# Shaping a minibinder for a BolA family regulator

How does a small protein grip a surface that mixes greasy side chains, charged groups and the exposed backbone of a strand? Each calls for different chemistry, and a binder has to accommodate them all within one fold. That is the problem posed by this site on a BolA family transcriptional regulator from Pseudomonadota.

Target sequence: MTDLSLAQQMHQTLAQRLVPTSLEVLDESAAHAGHAGANGTGFGTHFRVRISSPLFTGKPRVAQHRLVYDSLQEFIDQGVHALAIEVL

Starting minibinder, 64 residues: PPKYYYVFGLTKDGRVEANFKPKPEKFTEEHFREMVEQFKYAFPDMTQEEAEEFARDEIEEMEQ

Predicted structure:
């Protein structure tokens, strides 16, 4: 096996911990270095998680988001700077 | 132990985004109040009591 990208590692971890029915992890880090005027992508590591999971049933939105963040804590500690979550 | 805590904002297209900030040596009342307001901003159906509970839980996790 070659190197897993950070997005692939996050995908594997979420798949294991949240048993999602749908899961996509997108690296939205600035691909265009020097994107000074379009600041929304200029902070290094940004990821978007699109996810549905039976574990979200009956939980408020913030709790659903917290489940994702808690599952990814080791990645956040390594330098993931921003995470956008879309609960499907 | 966690090195970062999160605050919420909205992306330009209106999605909730967590931004991770370095943990301060000590969380202040100002940190707590900012987190509460950001919870309510990101999750408009959240009550003040709910936002305070979630913010307190995050701080307690960081300070354990």

None of these binders has been made or tested, and all structures and binding effects are predictions.

In the starting model, the binder's second strand pairs with the target backbone around L83, while nearby side chains meet the target helix carrying V62, H65, R66 and Y69. Each round applies substitutions to the working design, the best binder so far, and compares the result with it. Substitutions always name binder residues.

## Round 1: E17I

Problem: What happens when a glutamate on the second strand becomes hydrophobic?

Solution: E17I leaves predicted binding about unchanged. Isoleucine keeps the contact with target A82 and adds A84, to little effect. The starting design stays.

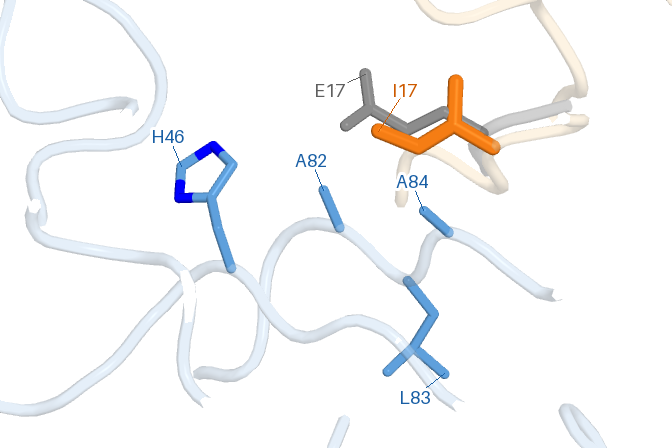
E17I, with the old side chain gray, the new one orange, and target H46, A82, L83 and A84 blue. Dashes in these pictures mark polar contacts in a single prediction; the description keeps to bonds found in a majority of the models.

## Round 2: Y6P

Problem: How does proline compare with tyrosine in the first strand?

Solution: Y6P is predicted to boost binding greatly and enters the working design. Proline still touches target Y69 but gives up tyrosine's hydrogen bond to R66. Target R66 now forms a salt bridge with binder E58, while binder P2 and F54 reach target Q73 and A63, respectively. The smaller residue may let its neighbors settle against the target.

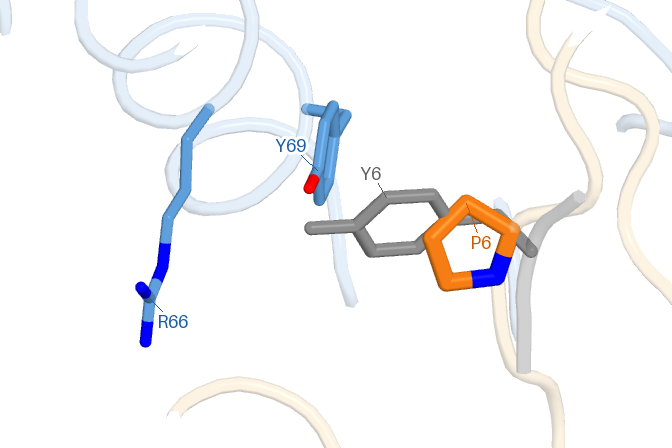
Y6P beside target R66 and Y69.

## Round 3: F20L

Problem: What does leucine do in place of the second strand's phenylalanine?

Solution: With F20L, predicted affinity falls sharply. Phenylalanine nestles among target Y69, I76, A82 and L83, with a backbone hydrogen bond to H81. The leucine variant cannot be placed reliably on the target, so its contacts are unknown. F20 stays.

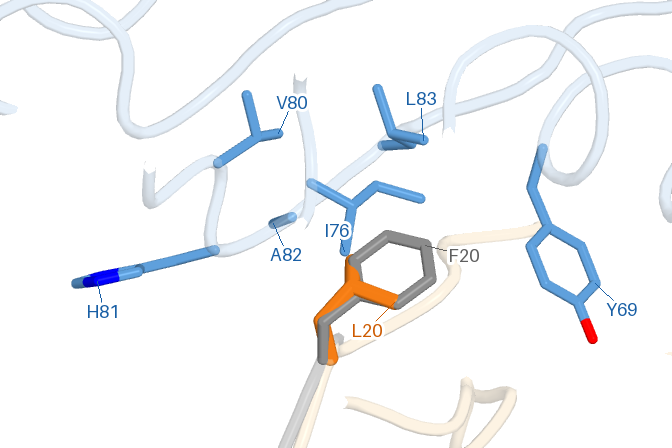
F20L with target Y69, I76, H81 and L83.

## Round 4: R15K + Y41V

Problem: What comes of lysine on the second strand and valine in the first helix?

Solution: R15K + Y41V is predicted to be harmless, with no clear gain, and is not kept. Lysine still touches target E86, losing both arginine's salt bridge there and its proximity to positively charged target R48. These effects may cancel. Neither residue at binder position 41 makes steady target contact.

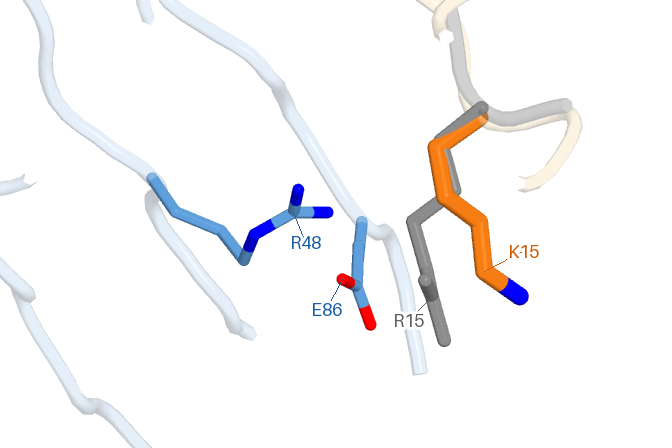
R15K near target R48 and E86.

## Round 5: A18Y + M46W

Problem: How does the site respond to larger aromatics on the second strand and in a loop?

Solution: A18Y + M46W is predicted to diminish binding greatly and is dropped. Tyrosine keeps alanine's backbone bond to target L83, hydrogen-bonds to H65 and touches Y69 and I85. Tryptophan, like methionine, meets target V62. However, binder F8 loses target Y69, and binder V16 loses its backbone bond to target I85. Added bulk may disturb the strand pairing, though neither substitution is isolated.

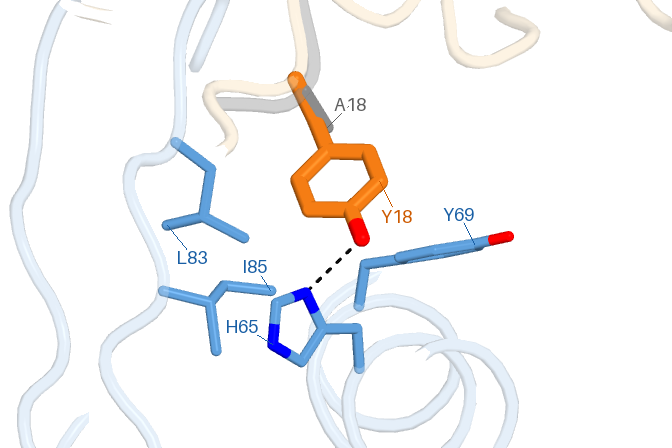
A18Y among target H65, Y69, L83 and I85.

## Round 6: P6Y + F43W

Problem: What if tyrosine returns to the first strand while a loop phenylalanine becomes tryptophan?

Solution: P6Y + F43W underperforms in silico and is set aside. Position 6 still meets target Y69, and position 43 still meets target R61, V62 and H65. Binder D45 gains a salt bridge to target R61, but binder P2 and K3 release target Q73 and D77. Round 2 makes the loss of proline a plausible cause.

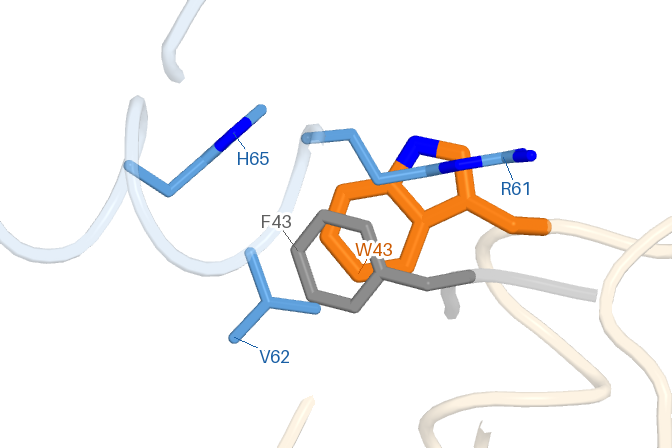
F43W against target R61, V62 and H65.

## Round 7: R15K + F20L

Problem: How do lysine and leucine fare together on the second strand?

Solution: Predicted binding is reduced with R15K + F20L, so the working design stands. Leucine keeps target I76 and the backbone bond to H81 but lacks phenylalanine's contacts with Y69, A82 and L83. Lysine forgoes the salt bridge to target E86, and binder K3 loses target D77. Given round 3, leucine is the likelier cause.

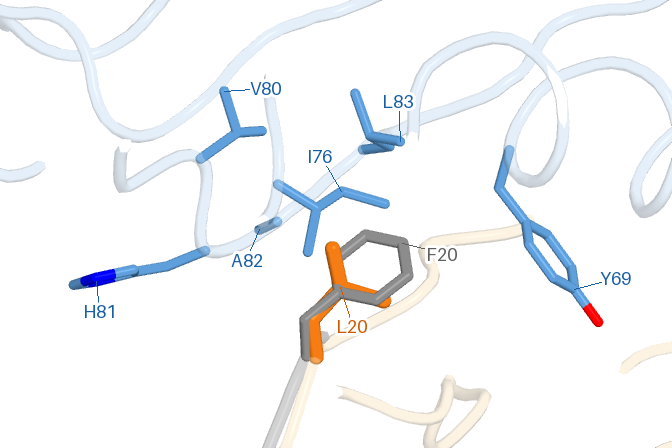
F20L alongside target Y69, I76, H81, A82 and L83.

## Round 8: R15K + A18I

Problem: What if that lysine instead accompanies isoleucine at position 18?

Solution: Predicted affinity rises with R15K + A18I, and both are carried forward. Isoleucine preserves the backbone bond to target L83 and reaches Y69, which alanine misses in the preceding working design. Lysine touches target E86 without a salt bridge, and binder E17 loses target A82 and A84. Since R15K brings no gain in its other pairings, isoleucine's hydrophobic contact probably matters more.

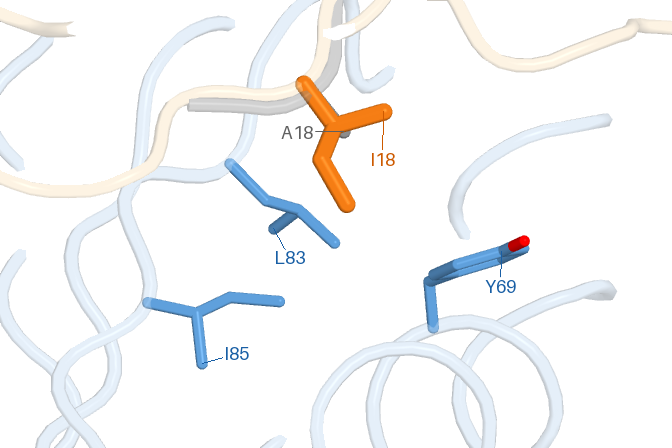
A18I with target Y69, L83 and I85.

## Round 9: D13Q + F20I

Problem: What follows from neutralizing a loop aspartate and placing isoleucine at position 20?

Solution: D13Q + F20I is predicted to be harmful and is not adopted. Glutamine removes a negative charge near target E86 and only grazes R48. Isoleucine retains phenylalanine's partners and adds contact with target V80 and H81, yet target Y69 loses binder F8 and its hydrogen bond from binder E58. Touching more residues need not mean fitting better.

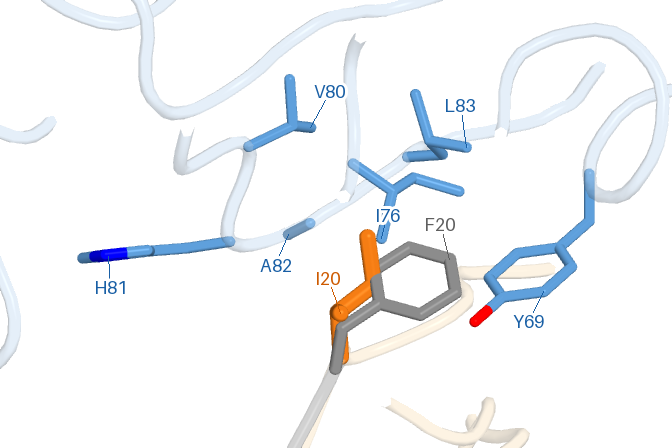
F20I among target Y69, I76, V80, H81 and L83.

## Round 10: F8E + F54R

Problem: How do charges behave in place of phenylalanines in the first strand and second helix?

Solution: F8E + F54R sharply reduces predicted binding, so both phenylalanines stay. Glutamate loses the ring's contact with target Y69 and merely brushes H65. Arginine keeps target V62 but loses A63. This patch probably favors nonpolar cover, although the two effects cannot be separated.

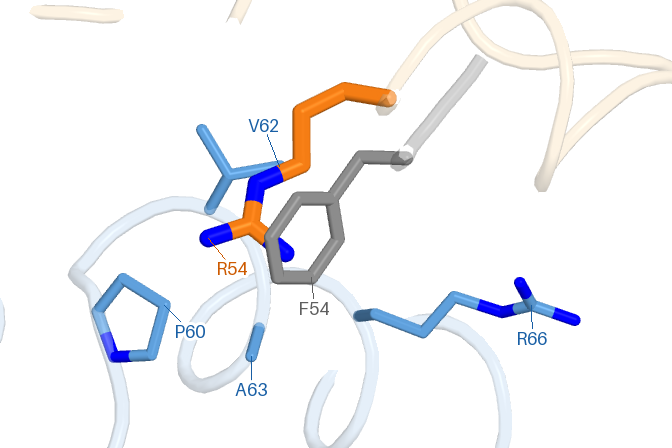
F54R near target P60, V62, A63 and R66.

## Round 11: P6F

Problem: What does phenylalanine do at the first strand's proline position?

Solution: Predicted affinity falls steeply with P6F, and proline remains. Both residues touch target Y69. Binder Y4 loses target D77, while the second strand gains contacts with target A82, I85 and V80. These shifts do not readily explain the drop, but tyrosine also trails proline, suggesting that a large ring fits poorly here.

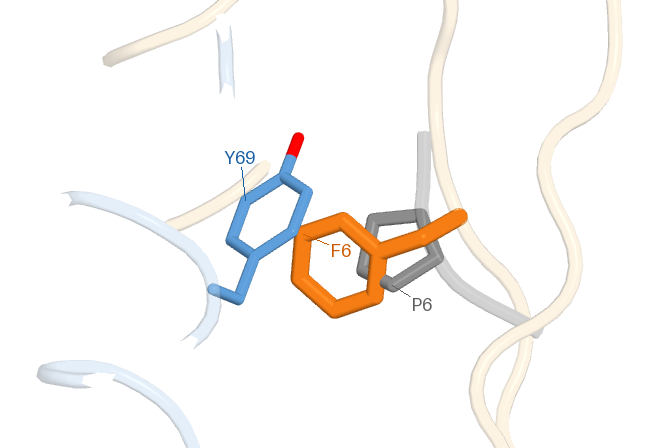
P6F beside target Y69.

## Round 12: E17F

Problem: How does an aromatic ring compare with the second strand's glutamate?

Solution: Predicted binding is essentially unchanged by E17F, which is not kept. Glutamate only skims target L83 and A84, whereas phenylalanine rests against both and A82. As with isoleucine, extra hydrophobic contact here seems to count for little.

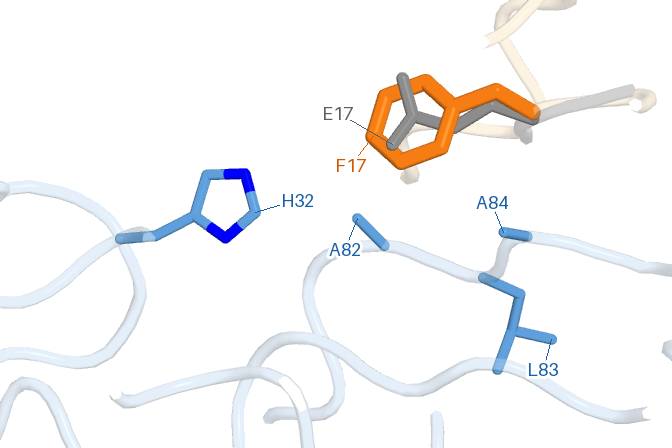
E17F with target H32, A82, L83 and A84.

## Round 13: D13G + E58P

Problem: What is the effect of glycine in a loop and proline in the second helix?

Solution: D13G + E58P is predicted to diminish binding and is discarded. Glycine removes the negative charge near target E86 and makes no steady contact. Proline sacrifices glutamate's salt bridge to target R66 and hydrogen bond to Y69. That loss, perhaps with some distortion of the helix, could explain the result.

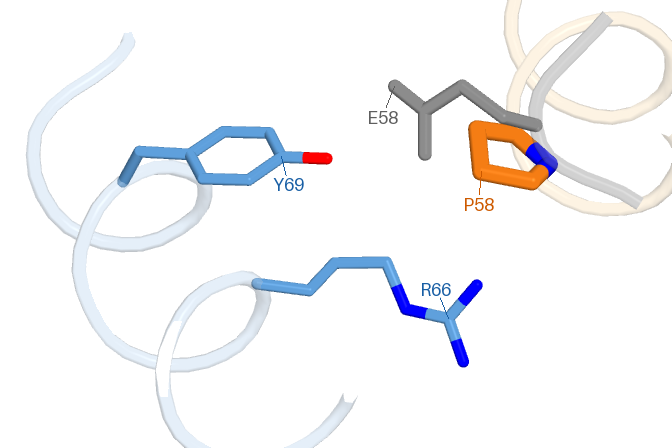
E58P opposite target R66 and Y69.

## Round 14: T11Y + E58W

Problem: What happens when aromatics replace polar residues in the first strand and second helix?

Solution: T11Y + E58W underperforms in silico, leaving the working design as it is. Tyrosine, like threonine, makes only glancing contact around target R48. Tryptophan lies against target R66 and Y69 without glutamate's polar bonds, and binder F8 and I18 both lose target Y69. Bulk appears a poor replacement for those interactions.

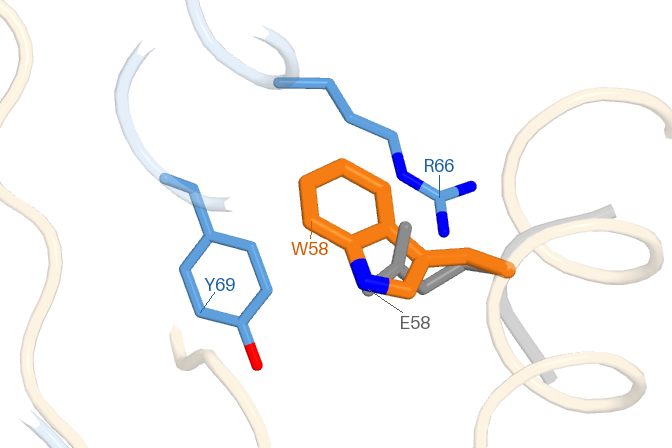
E58W against target R66 and Y69.

## Round 15: T11D + F39L

Problem: What do aspartate in the first strand and leucine in the first helix bring?

Solution: Predicted binding is greatly improved by T11D + F39L, and both join the working design. Aspartate turns threonine's faint contact with target R48 into a salt bridge, while leucine retains little of phenylalanine's contact with target V62. Binder D13 and E61 also no longer sit near the like charges of target E86 and D70, respectively. Better charge matching is a plausible explanation, but neither substitution is tried alone.

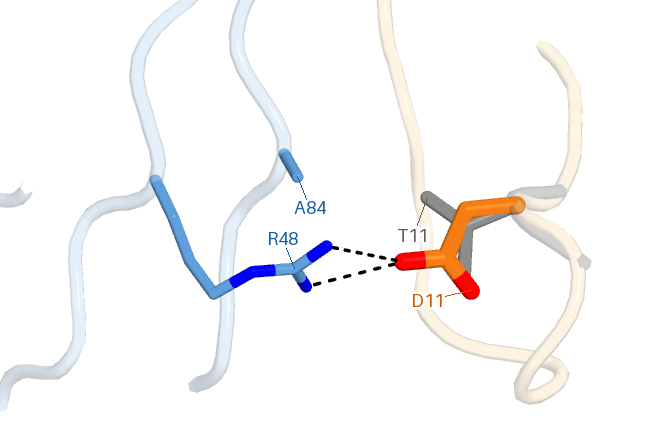
T11D near target R48 and A84.

## Round 16: F20Y

Problem: What does adding a hydroxyl to the ring at position 20 do?

Solution: F20Y is predicted to be harmless but offers no clear advantage, so phenylalanine stays. Tyrosine keeps target I76, L83 and the backbone bond to H81, trading contact with Y69 for contact with H81. Set beside the leucine and isoleucine variants, this suggests that aromatic shape matters more than touching target Y69.

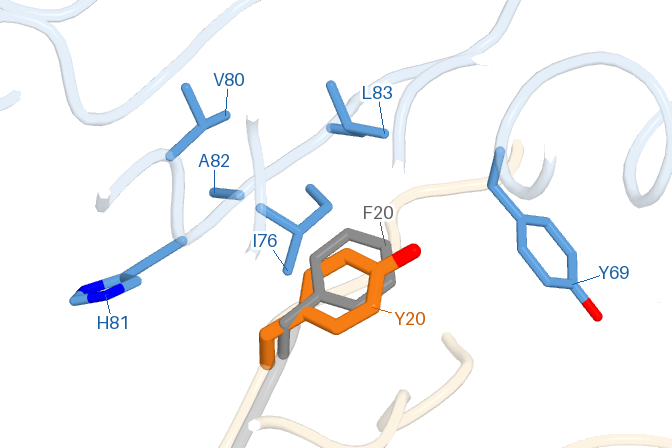
F20Y among target Y69, I76, H81 and L83.

## Round 17: K15N

Problem: How does a neutral amide compare with the second strand's lysine?

Solution: Predicted affinity holds about level with K15N, and lysine is retained. Asparagine maintains contact with target E86 and adds a hydrogen bond to it. A positive charge seems dispensable here.

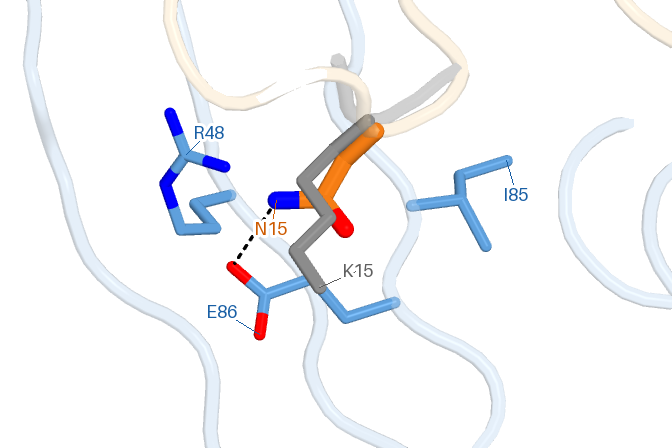
K15N beside target R48, I85 and E86.

## Round 18: K3N + E17Y

Problem: What results from asparagine near the binder's N terminus and tyrosine on its second strand?

Solution: K3N + E17Y makes little difference to predicted binding and is not carried forward. Asparagine loses lysine's backbone hydrogen bond to target D77, barely reaching it or Q73. Tyrosine keeps glutamate's contact with target A84 and adds A82. Both positions may be tolerant, or their effects may offset each other.

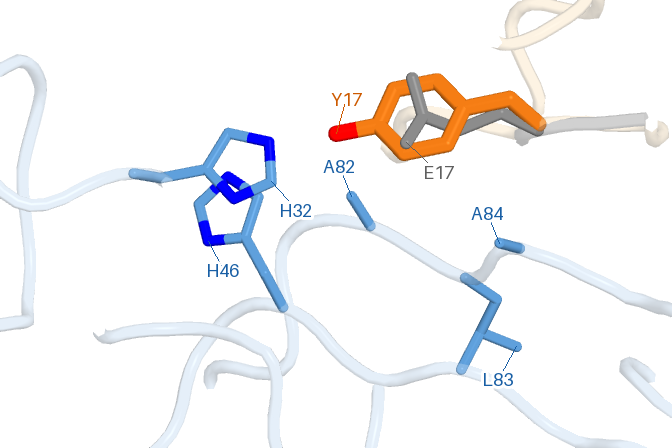
E17Y with target H32, H46, A82, L83 and A84.

## Round 19: I18F

Problem: What happens when the second strand's isoleucine becomes phenylalanine?

Solution: I18F is predicted to be very harmful, and isoleucine stays. The ring keeps target Y69 and the backbone bond to L83 while adding H65 and I85, so lost contacts cannot explain the drop. Tyrosine reaches the same residues in round 5, which suggests that aromatic rings crowd this position.

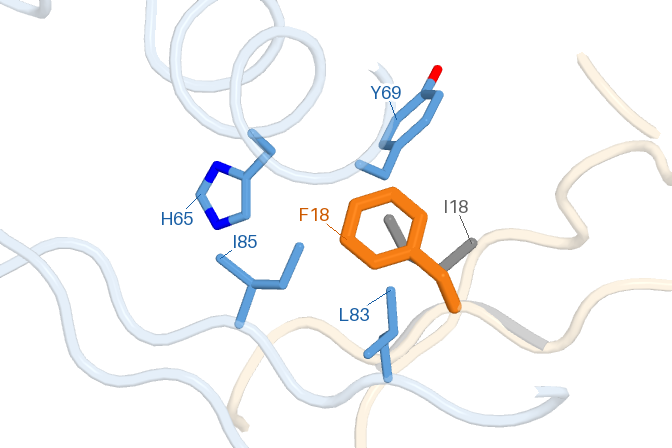
I18F among target H65, Y69, L83 and I85.

## The best design: Y6P + T11D + R15K + A18I + F39L

The working design from round 15 is the best of the series and far outperforms the start in silico.

Final sequence: PPKYYPVFGLDKDGKVEINFKPKPEKFTEEHFREMVEQLKYAFPDMTQEEAEEFARDEIEEMEQ

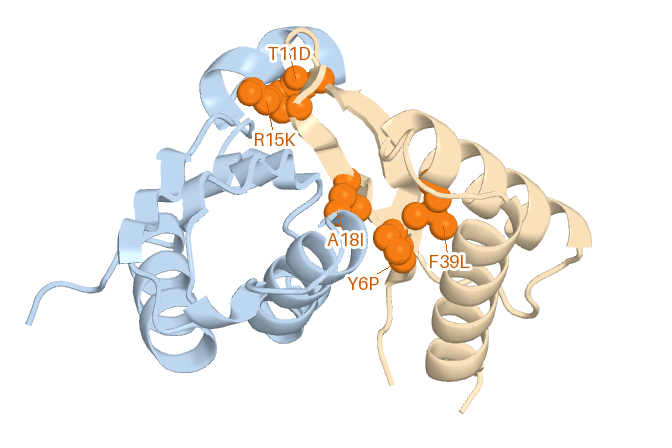
The final complex, with the target pale blue, the binder pale orange and side chains that differ from the start as orange spheres.

## What this target wants

The predictions favor a paired strand flanked by well-sized hydrophobic side chains. Binder V16, I18 and F20 form backbone hydrogen bonds with target I85, L83 and H81, respectively. Among the residues tried, position 18 does best with medium-sized isoleucine, position 20 with phenylalanine or tyrosine, and position 6 with compact proline. Binder F8 covers target Y69, while binder F43, M46 and F54 gather around target V62.

Around that core, the models favor acidic partners for the target's arginines: binder D11 for target R48, and binder E58 for target R66 and the nearby Y69. The evidence for both comes from paired substitutions. Binder position 15 accepts different polar residues, and position 17 gains little from added hydrophobic surface.

The predictions argue against aromatic rings at binder positions 6 and 18 and branched aliphatic residues at 20. More tentatively, they discourage charges at 8 and 54 and removal of the acid at 58. Across these models, a suitable shape and charge count for more than extra contact.